Q: What chemical problem does this site on a gammaproteobacterial phage tail protein pose for a nanobody?

A: The surface is mostly helical and rich in methionines, which are greasy, flexible and offer little to hydrogen-bond with. Charged side chains and the end of the chain lie close by, so a binder must cover nonpolar surface without stranding polar groups.

Q: The target sequence is: MAKVTELKKPIKRGEKEITSINFQEPNSGSLRGLELMAIMRMDVTQVRKLVPRISDITEAEFDTLCPADLASVCADVVGFFME

The starting nanobody is: QVQLQESGGGLVQAGGSLRLSCAASAAISSFIAVGWYRQAPGKERAAAAAAFSNGLTYAADSVKGRFTISRDNAKNTVYLQMNSLKPEDTAVYYCAAIADSGSLKRYWGQGTQVTVSS

Predicted starting complex, target first:
């Protein structure tokens, strides 16, 4: 299962702009070493570690998200646990 | 045990609106998430929208912009405002609550039918 998060402020990657993030469903491997309830509470440090494991976005690129996009990313990532 | 009771379902014409309610027997602030799932004919039950304990909300791509989830903690009630309804939104809608614990235990309502006619 995948989720697409549209960005209000695109991520710059050299000459390119990334306008959306494609997340893959997490599994026990991608969650290894992370705290499940911290993810569920949208702890930014934990989400920052998870995002590169389930998308092509790096931690450095994650660090450029505006507050509105950070909120969207967190909600969409936690949305995988709603199933 | 937590009990969830849905109401507000019914028959509505395409383009119309409905508001679903879910009354909980326990404080909804005690759950990590409360939300709405739907099961369309011939399909698996899928999450439609959720409200998280931190105040953020989630909506599936198919309902984004049309469905708004909200909660009234004083009434232990979660609402789903459904606007611009389409025949594809026809489904049984279930309220669900997710425990704030490592098990992520889910409590389910019994469902309410929403039928959108063209």
């Amino acid at each position: 299962m995948a989720k697409v998060t549209e960005l209000k402020k695109p991520i710059k990657r050299g000459e390119k702009e990334i306008t959306s993030i494609n997340f893959q469903e997490p599994n026990s491997g991608s969650l290894r070493g992370l705290e499940l309830m911290a993810i569920m509470r949208m702890d930014v440090t934990q989400v920052r570690k998870l995002v590169p494991r389930i998308s092509d976005i790096t931690e450095a690129e994650f660090d450029t998200l505006c507050p509105a996009d950070l909120a969207s990313v967190c909600a969409d990532v936690v949305g995988f646990f709603m199933e | 045990q937590v009990q969830l009771q849905e109401s507000g379902g019914g028959l509505v014409q395409a383009g119309g609106s409905l508001r679903l309610s879910c009354a909980a027997s326990a404080a909804i602030s005690s759950f990590i998430a409360v939300g709405w799932y739907r099961q369309a004919p011939g399909k698996e039950r899928a999450a439609a929208a959720a409200a998280f304990s931190n105040g953020l909300t989630y909506a599936a791509d198919s309902v984004k912009g049309r469905f708004t989830i909200s909660r009234d903690n004083a009434k232990n009630t979660v609402y789903l405002q459904m606007n611009s309804l389409k025949p594809e939104d026809t489904a049984v809608y279930y309220c669900a609550a997710i425990a704030d614990s490592g098990s992520l235990k889910r409590y389910w309502g019994q469902g309410t039918q929403v039928t959108v006619s063209s």

How should I read the results?

A: Each change is judged by computation, so structures and outcomes alike are predicted rather than measured. Numbering runs sequentially along each chain, not by an antibody scheme. Every variant is built on and compared with the current lead, initially the starting nanobody.

Q: Should I expect p.Ser101Asp, p.Leu104Pro and p.Arg106Tyr together to leave predicted binding intact, or change it?

A: Change it, much for the worse, with no reliable pose predicted. In the lead's CDR3, Ser101 grazes target Met37, Leu104 rests on target Leu36, Met37 and Met40, and Arg106 hydrogen-bonds to the backbone of target Phe81 and Met82. Proline constrains the loop and tyrosine lacks arginine's multiple donors, but blame cannot be assigned.

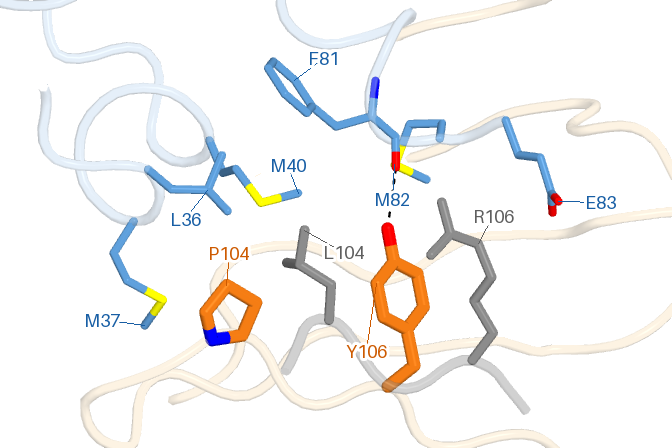
Substitutions p.Leu104Pro and p.Arg106Tyr near target Leu36, Met37, Met40 and Phe81 to Glu83, with old side chains gray, new ones orange and target residues blue. The close-ups each come from a single predicted structure, whose polar contacts are dashed; only those that persist from model to model count as bonds in the text.

Q: Could p.Ile32Leu with p.Leu104Ile give the binder a tighter hold?

A: No, a far looser one is predicted, and the complex has no dependable arrangement. The lead's Ile32, in CDR1, lies against target Met40 and Arg41, and Leu104 shares Met40. Both substitutions merely move a branch point, so the old contacts hardly explain a loss this large.

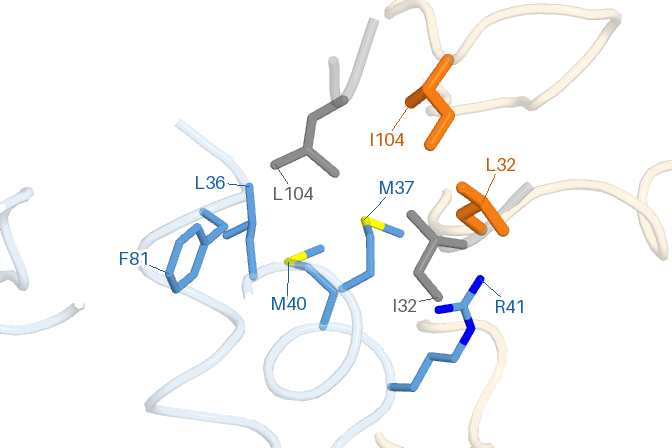
Substitutions p.Ile32Leu and p.Leu104Ile, overlaid on the lead's pose near target Leu36, Met37, Met40 and Arg41.

Q: Is p.Ile32Val plus p.Leu56Gln worth synthesizing if I want tighter binding?

A: No, it is predicted to bind worse. Val32 keeps target Met40 but trades Arg41 for Met37. In CDR2, Gln56 keeps target Met42 but gives up Ala71, while binder Leu104 loses target Leu36. A smaller side chain and a more polar one plausibly cover this surface less well.

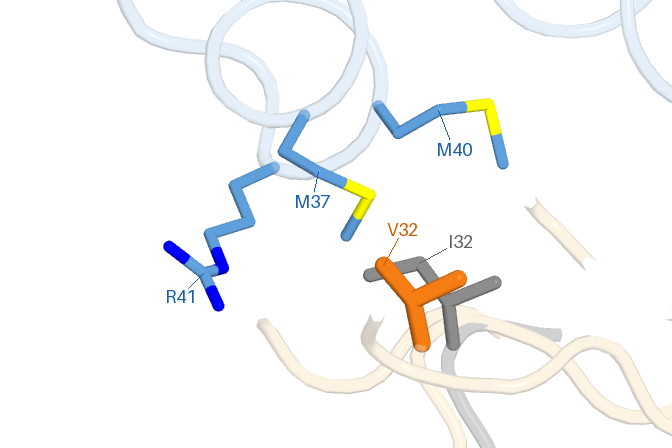
Substitution p.Ile32Val beside target Met37, Met40 and Arg41.

Q: Would p.Arg106Leu make the binder better?

A: Probably not; it looks far worse, and no credible pose emerges. Leucine's side chain cannot donate hydrogen bonds to the backbone of target Phe81 and Met82. Since nothing else changes, arginine's grip on the end of the target chain appears important.

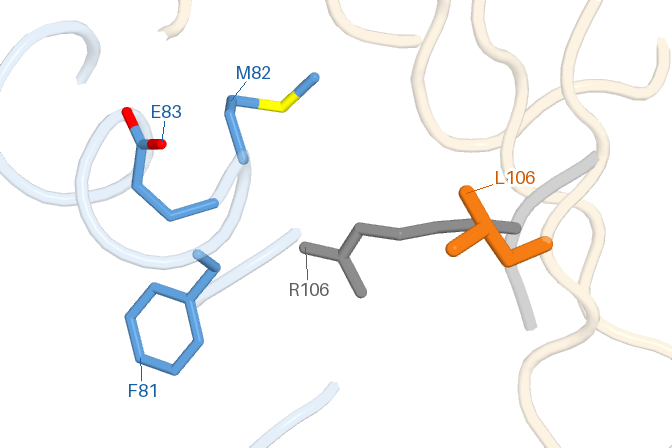
Substitution p.Arg106Leu, overlaid on the lead's pose near target Phe81, Met82 and Glu83.

Q: Describe how p.Leu104Ile alone binds compared with the current lead.

A: It is predicted to bind more weakly. Ile104 retains target Met37 and Met40 but loses Leu36. Binder Asp100 gains contact with target Met37, while binder Ala50 and Arg106 lose their packing and hydrogen bond, respectively, with target Met82. In this pose, the earlier branch seems to unsettle more than its own neighborhood.

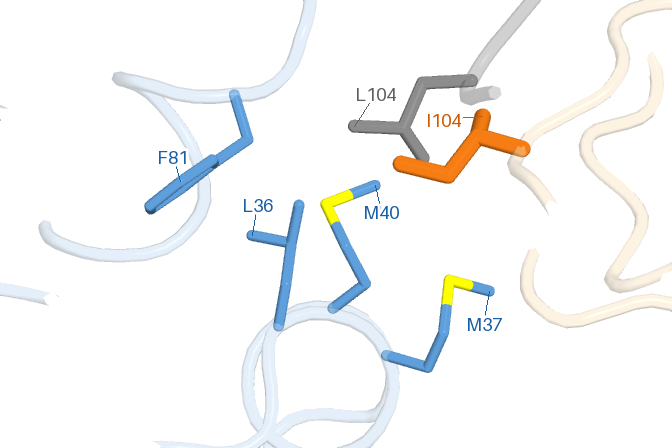
Substitution p.Leu104Ile among target Leu36, Met37, Met40 and Phe81.

Q: Should I expect p.Ala50Leu, p.Leu56Val and p.Ser101Gly to preserve predicted binding, or change it?

A: Change it, for the worse. Leu50 still meets target Met82, Val56 keeps target Met42 and exchanges Ala71 for Ala75, and Gly101 has no lasting contact. Binder Leu104 loses target Leu36, and binder Arg106 loses its bond to Met82. Crowding by Leu50 is possible, but no substitution is isolated.

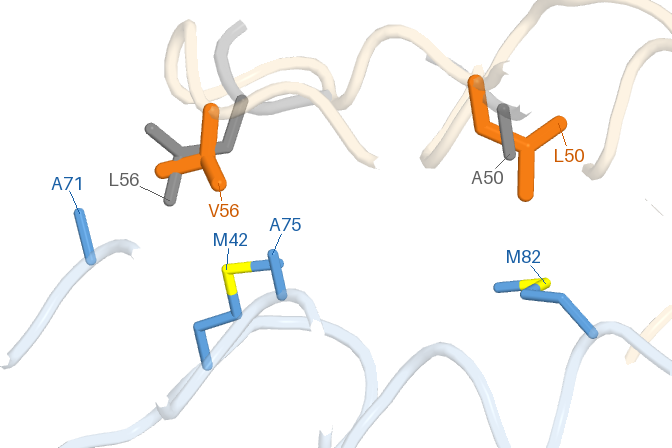
Substitutions p.Ala50Leu and p.Leu56Val near target Met42, Ala71, Ala75 and Met82.

Q: Could p.Tyr58Ser tighten the hold?

A: No, the predicted hold stays similar. CDR2's Tyr58 lies on target Lys3 and Gly79, whereas serine touches Ala75. Target Lys3 loses both its salt bridge with binder Asp61 and its unfavorable closeness to binder Lys64. Binder Lys64 and Arg106 gain bonds to the backbone of target Val4 and Glu83, respectively. The ring appears dispensable.

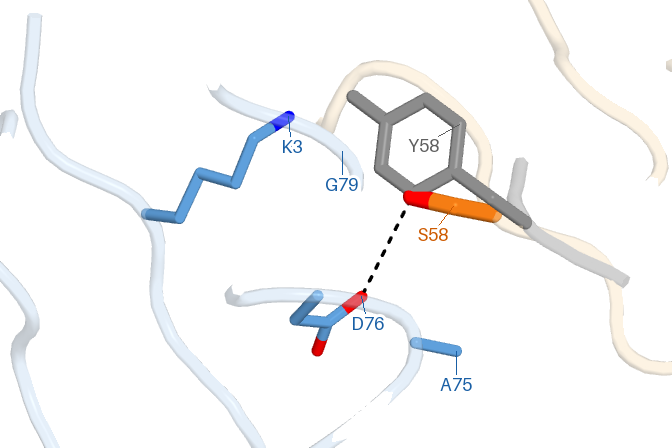
Substitution p.Tyr58Ser near target Lys3, Ala75, Asp76 and Gly79.

Q: Is p.Asn54Arg with p.Asp100Val worth making for tighter binding?

A: No, it is expected to bind far worse, with no trustworthy pose. The lead's Asp100 forms a salt bridge with target Arg41, and its CDR2 Asn54 brushes Arg41 and Met42. The pair removes Arg41's partner and puts a positive charge nearby; either could hurt.

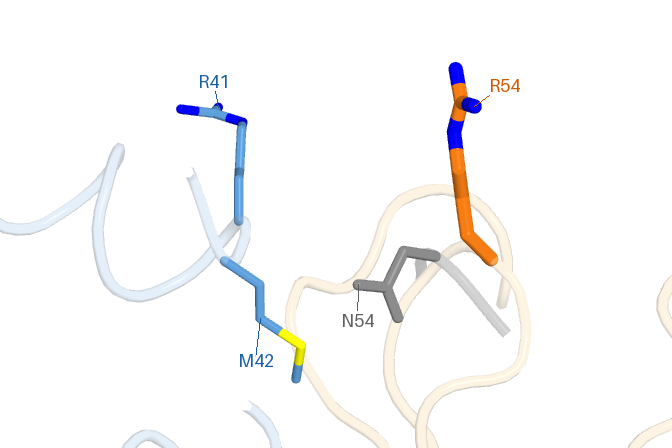
Substitution p.Asn54Arg, overlaid on the lead's pose beside target Arg41 and Met42.

Q: Would p.Phe52Val, p.Asn54Met and p.Gly102Phe improve the binder?

A: Probably not; the prediction is worse. CDR2's Phe52 spans target Met42, Ala75, Val78 and Met82, but valine reaches only Met42 and Val78. Met54 settles on target Met42, and Phe102, like glycine, only skims target Leu36 and Met37. Binder Ser53 gains contacts along target Met40 to Met42, while binder Ala50 loses Met82 and Leu104 loses Leu36. The gains may not repay the missing ring.

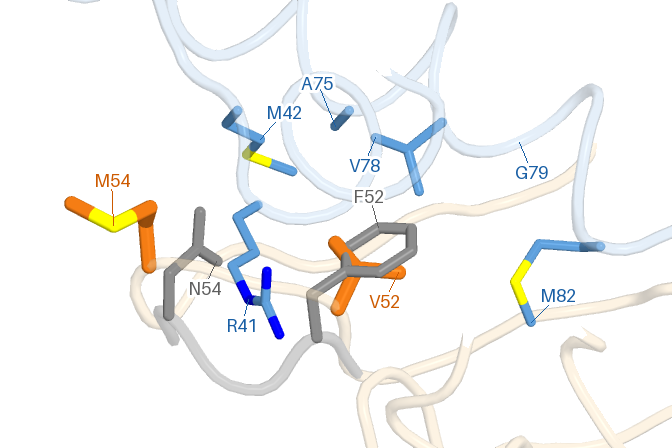
Substitutions p.Phe52Val and p.Asn54Met near target Met42, Ala75, Val78 and Met82.

Q: How does the variant with p.Phe52Met, p.Asp100Ser and p.Arg106Ile bind relative to the current lead?

A: Far more weakly, by prediction, and its placement is uncertain. The aromatic ring, the bridge to target Arg41 and the donors to the target's backbone all go at once. Given p.Arg106Leu, losing that arginine might suffice, so this says little about methionine at 52.

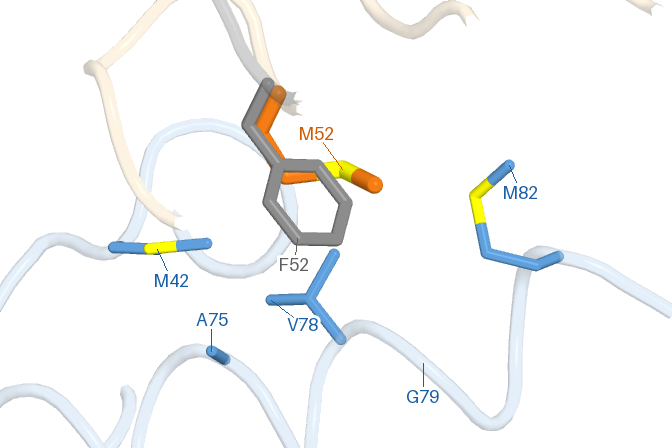
Substitution p.Phe52Met, overlaid on the lead's pose near target Met42, Ala75, Val78 and Met82.

Q: Should I expect p.Tyr58Arg with p.Leu104Ile to leave predicted binding intact, or change it?

A: Change it, for the better, and this becomes the current lead. Arg58 trades the tyrosine's contacts for a salt bridge with target Asp76, and Ile104 again covers target Met37 and Met40. The pose shifts: binder Phe52 gains target Gly79, and binder Asn54 packs against Met42 and bonds to Ala71's backbone. Binder Leu56 leaves target Met42, and Asp61 and Lys64 leave target Lys3. Since p.Leu104Ile alone fares worse, the arginine likely drives the gain.

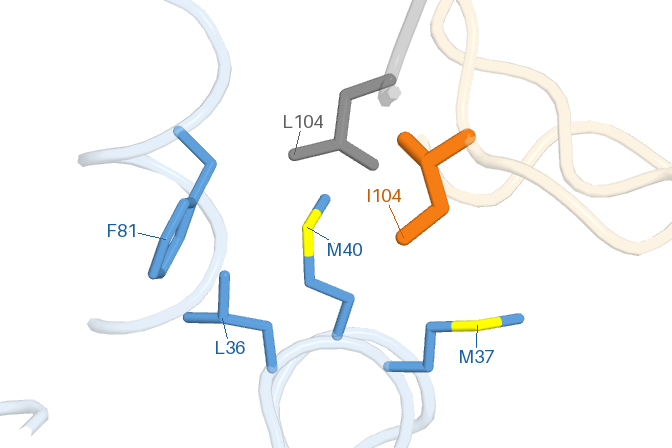
Substitution p.Leu104Ile beside target Leu36, Met37, Met40 and Phe81.

Q: Could p.Gly35Phe and p.Leu56Phe strengthen the hold?

A: No, a much looser hold is predicted. CDR1's Gly35 scarcely meets target Met82, whereas Phe35 presses on it and Gly79. Phe56 keeps target Ala71 and Ser72 but loses Ala75. Binder Ala33 and Ala50 lose Met82, and framework Tyr37 loses its bond to that residue's backbone, despite new binder contacts with target Glu83 and Ser72. The added bulk may displace Met82 from its seat.

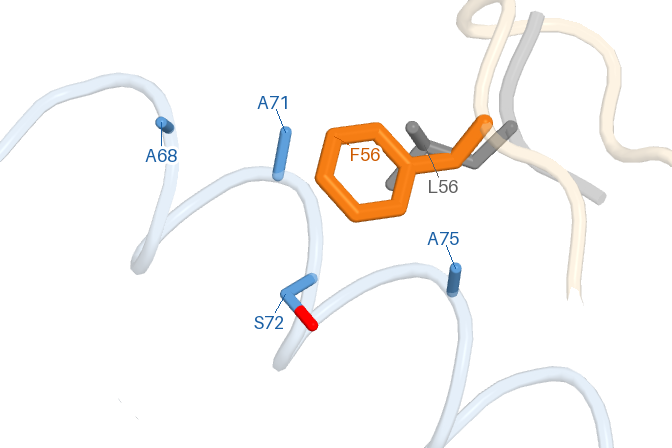
Substitution p.Leu56Phe near target Ala68, Ala71, Ser72 and Ala75.

Q: Does p.Phe52Tyr with p.Asp100Phe merit synthesis for tighter binding?

A: No, it is predicted to bind far worse. Tyr52 keeps phenylalanine's contacts with target Ala75, Val78, Gly79 and Met82. Phe100 abandons the Arg41 bridge for target Leu36, Met37 and Met40, while binder Ile98 loses Met40 and Ile104 loses Met37. The lost charge pair is a suspect, but so is a hydroxyl in nonpolar surroundings.

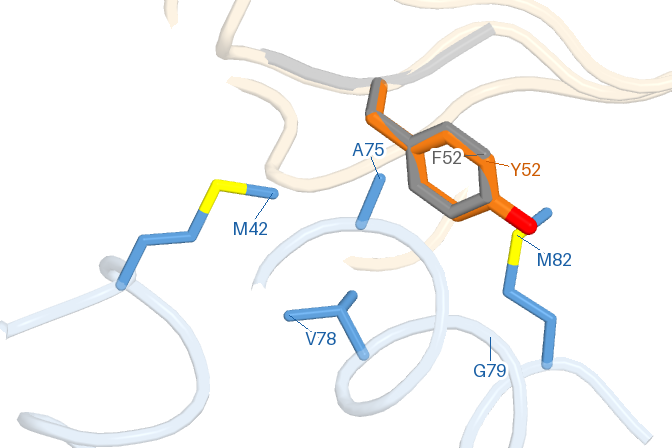
Substitution p.Phe52Tyr among target Met42, Ala75, Val78, Gly79 and Met82.

Q: Would p.Phe52Arg make a better binder?

A: Probably not; it looks much worse, with no convincing pose predicted. Phenylalanine covers target Ala75, Val78, Gly79 and Met82, none of which offers an opposite charge. Burying arginine there would presumably cost hydration with little return.

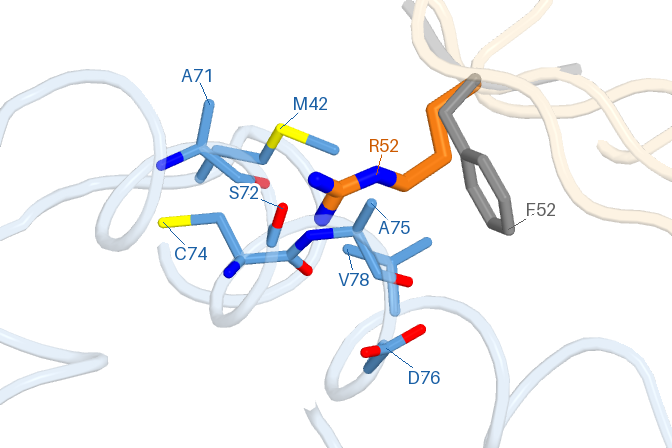
Substitution p.Phe52Arg, overlaid on the lead's pose near target Met42, Ala75, Asp76 and Val78.

Q: Describe how p.Leu56Val binds compared with the current lead.

A: It is predicted to bind more tightly and becomes the current lead. Valine keeps target Ala71 and Ala75 and releases Ser72, while binder Arg106 gains packing and a backbone hydrogen bond with target Glu83. A compact side chain may sit better against these alanines. Its earlier appearance in a weaker variant involved other substitutions and a different lead.

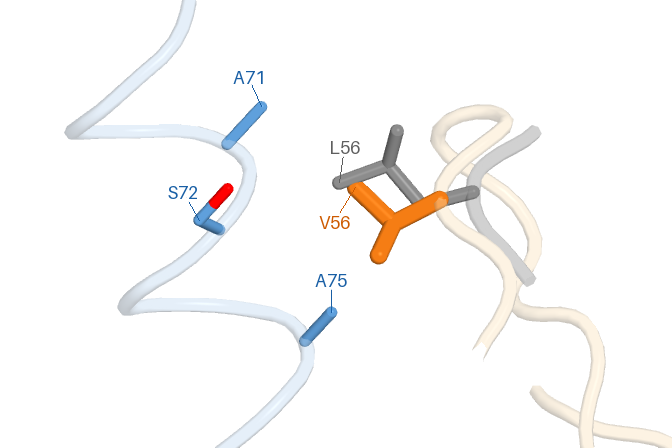
Substitution p.Leu56Val against target Ala71, Ser72 and Ala75.

Q: Should I expect p.Ile32Leu to leave predicted binding intact, or change it?

A: Leave it intact, so the lead stands. Ile32 now touches only target Met40, and leucine adds Arg41 without evident benefit. Either isomer appears acceptable in this background.

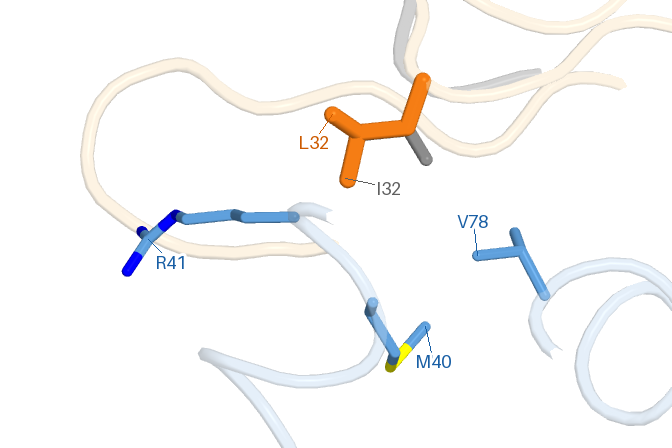
Substitution p.Ile32Leu near target Met40, Arg41 and Val78.

Q: Could p.Ile32Leu, p.Ser101Asp and p.Ser103Thr together give a tighter hold?

A: Yes, a tighter one is predicted, and all three enter the current lead. Leu32 again meets target Met40 and Arg41. Asp101, like the serine it replaces, makes no persistent contact, and Thr103 newly grazes target Met37. Binder Ile98 gains target Phe81, while Phe52 loses target Met82 and Ile104 loses target Met37. Leu32 alone is neutral, which points to the CDR3 pair or the combination, but the contacts leave the gain unexplained.

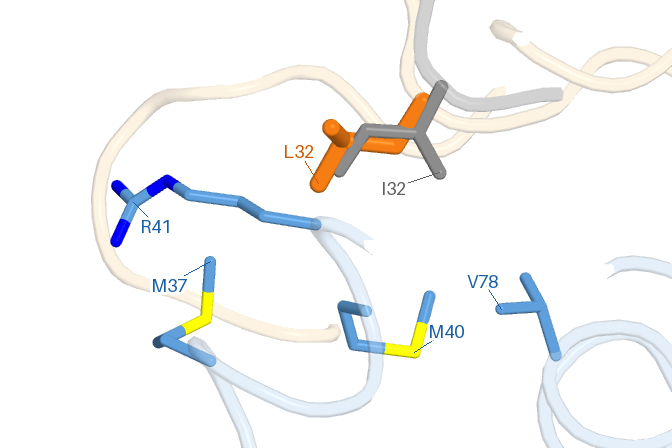
Substitution p.Ile32Leu beside target Met37, Met40, Arg41 and Val78.

Q: Is the variant with p.Ala33Gly, p.Ser53Leu and p.Gly102Pro worth synthesizing for tighter binding?

A: No, it is expected to bind worse. Gly33 lacks the methyl that rests on target Met82. Leu53 leans on target Arg41, where serine only brushes Met42, and Pro102 stays marginal at target Met37. Binder Phe52 and Ile104 regain their lost contacts, but Tyr37 loses its packing on target Met82 and Ile98 loses target Phe81. Thinner packing there may be the cost, though proline could also strain CDR3.

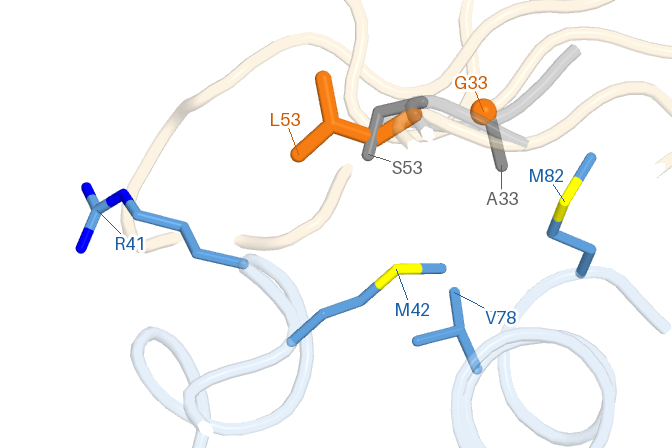
Substitutions p.Ala33Gly and p.Ser53Leu near target Arg41, Met42, Val78 and Met82.

Q: Which design comes out best overall?

A: The one carrying p.Ile32Leu, p.Leu56Val, p.Tyr58Arg, p.Ser101Asp, p.Ser103Thr and p.Leu104Ile. It is predicted to bind far better than the start, with a confidently modelled interface.

Its sequence is: QVQLQESGGGLVQAGGSLRLSCAASAAISSFLAVGWYRQAPGKERAAAAAAFSNGVTRAADSVKGRFTISRDNAKNTVYLQMNSLKPEDTAVYYCAAIADDGTIKRYWGQGTQVTVSS

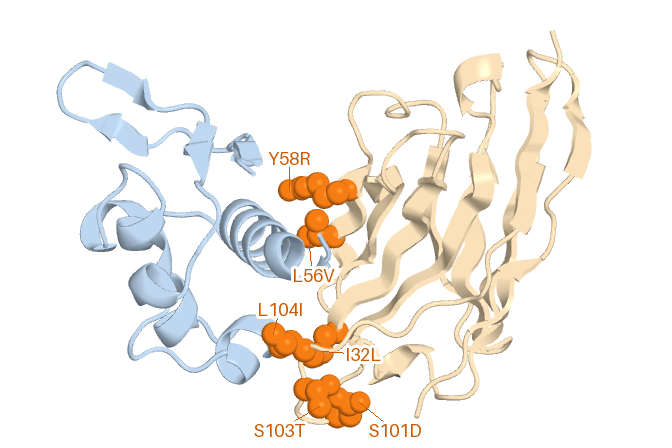
The whole final complex, with the target pale blue, the binder pale orange and side chains that differ from the start as orange spheres.

Q: What does this target want from a binder?

A: The predictions favor a nonpolar center with polar anchors around it. Binder Ala33, Tyr37 and Ile98 surround target Met82, while Tyr37 and Arg106 hydrogen-bond to the backbone at the target's chain end. Phe52 covers target Met42, Ala75, Val78 and Gly79, and compact Val56 suits target Ala71 and Ala75, with Asn54 bonding to Ala71's backbone. Aliphatic side chains at binder positions 32, 98 and 104 cover target Met40. Binder Arg58 pairs with target Asp76, and binder Asp100 with target Arg41.

The predictions most clearly disfavor a positive charge at binder position 52 and a nonpolar replacement for Arg106. With less certainty, because these changes come in combinations, they also disfavor removing Asp100's charge, adding bulk at 35 or 50, and stripping the methyl from Ala33.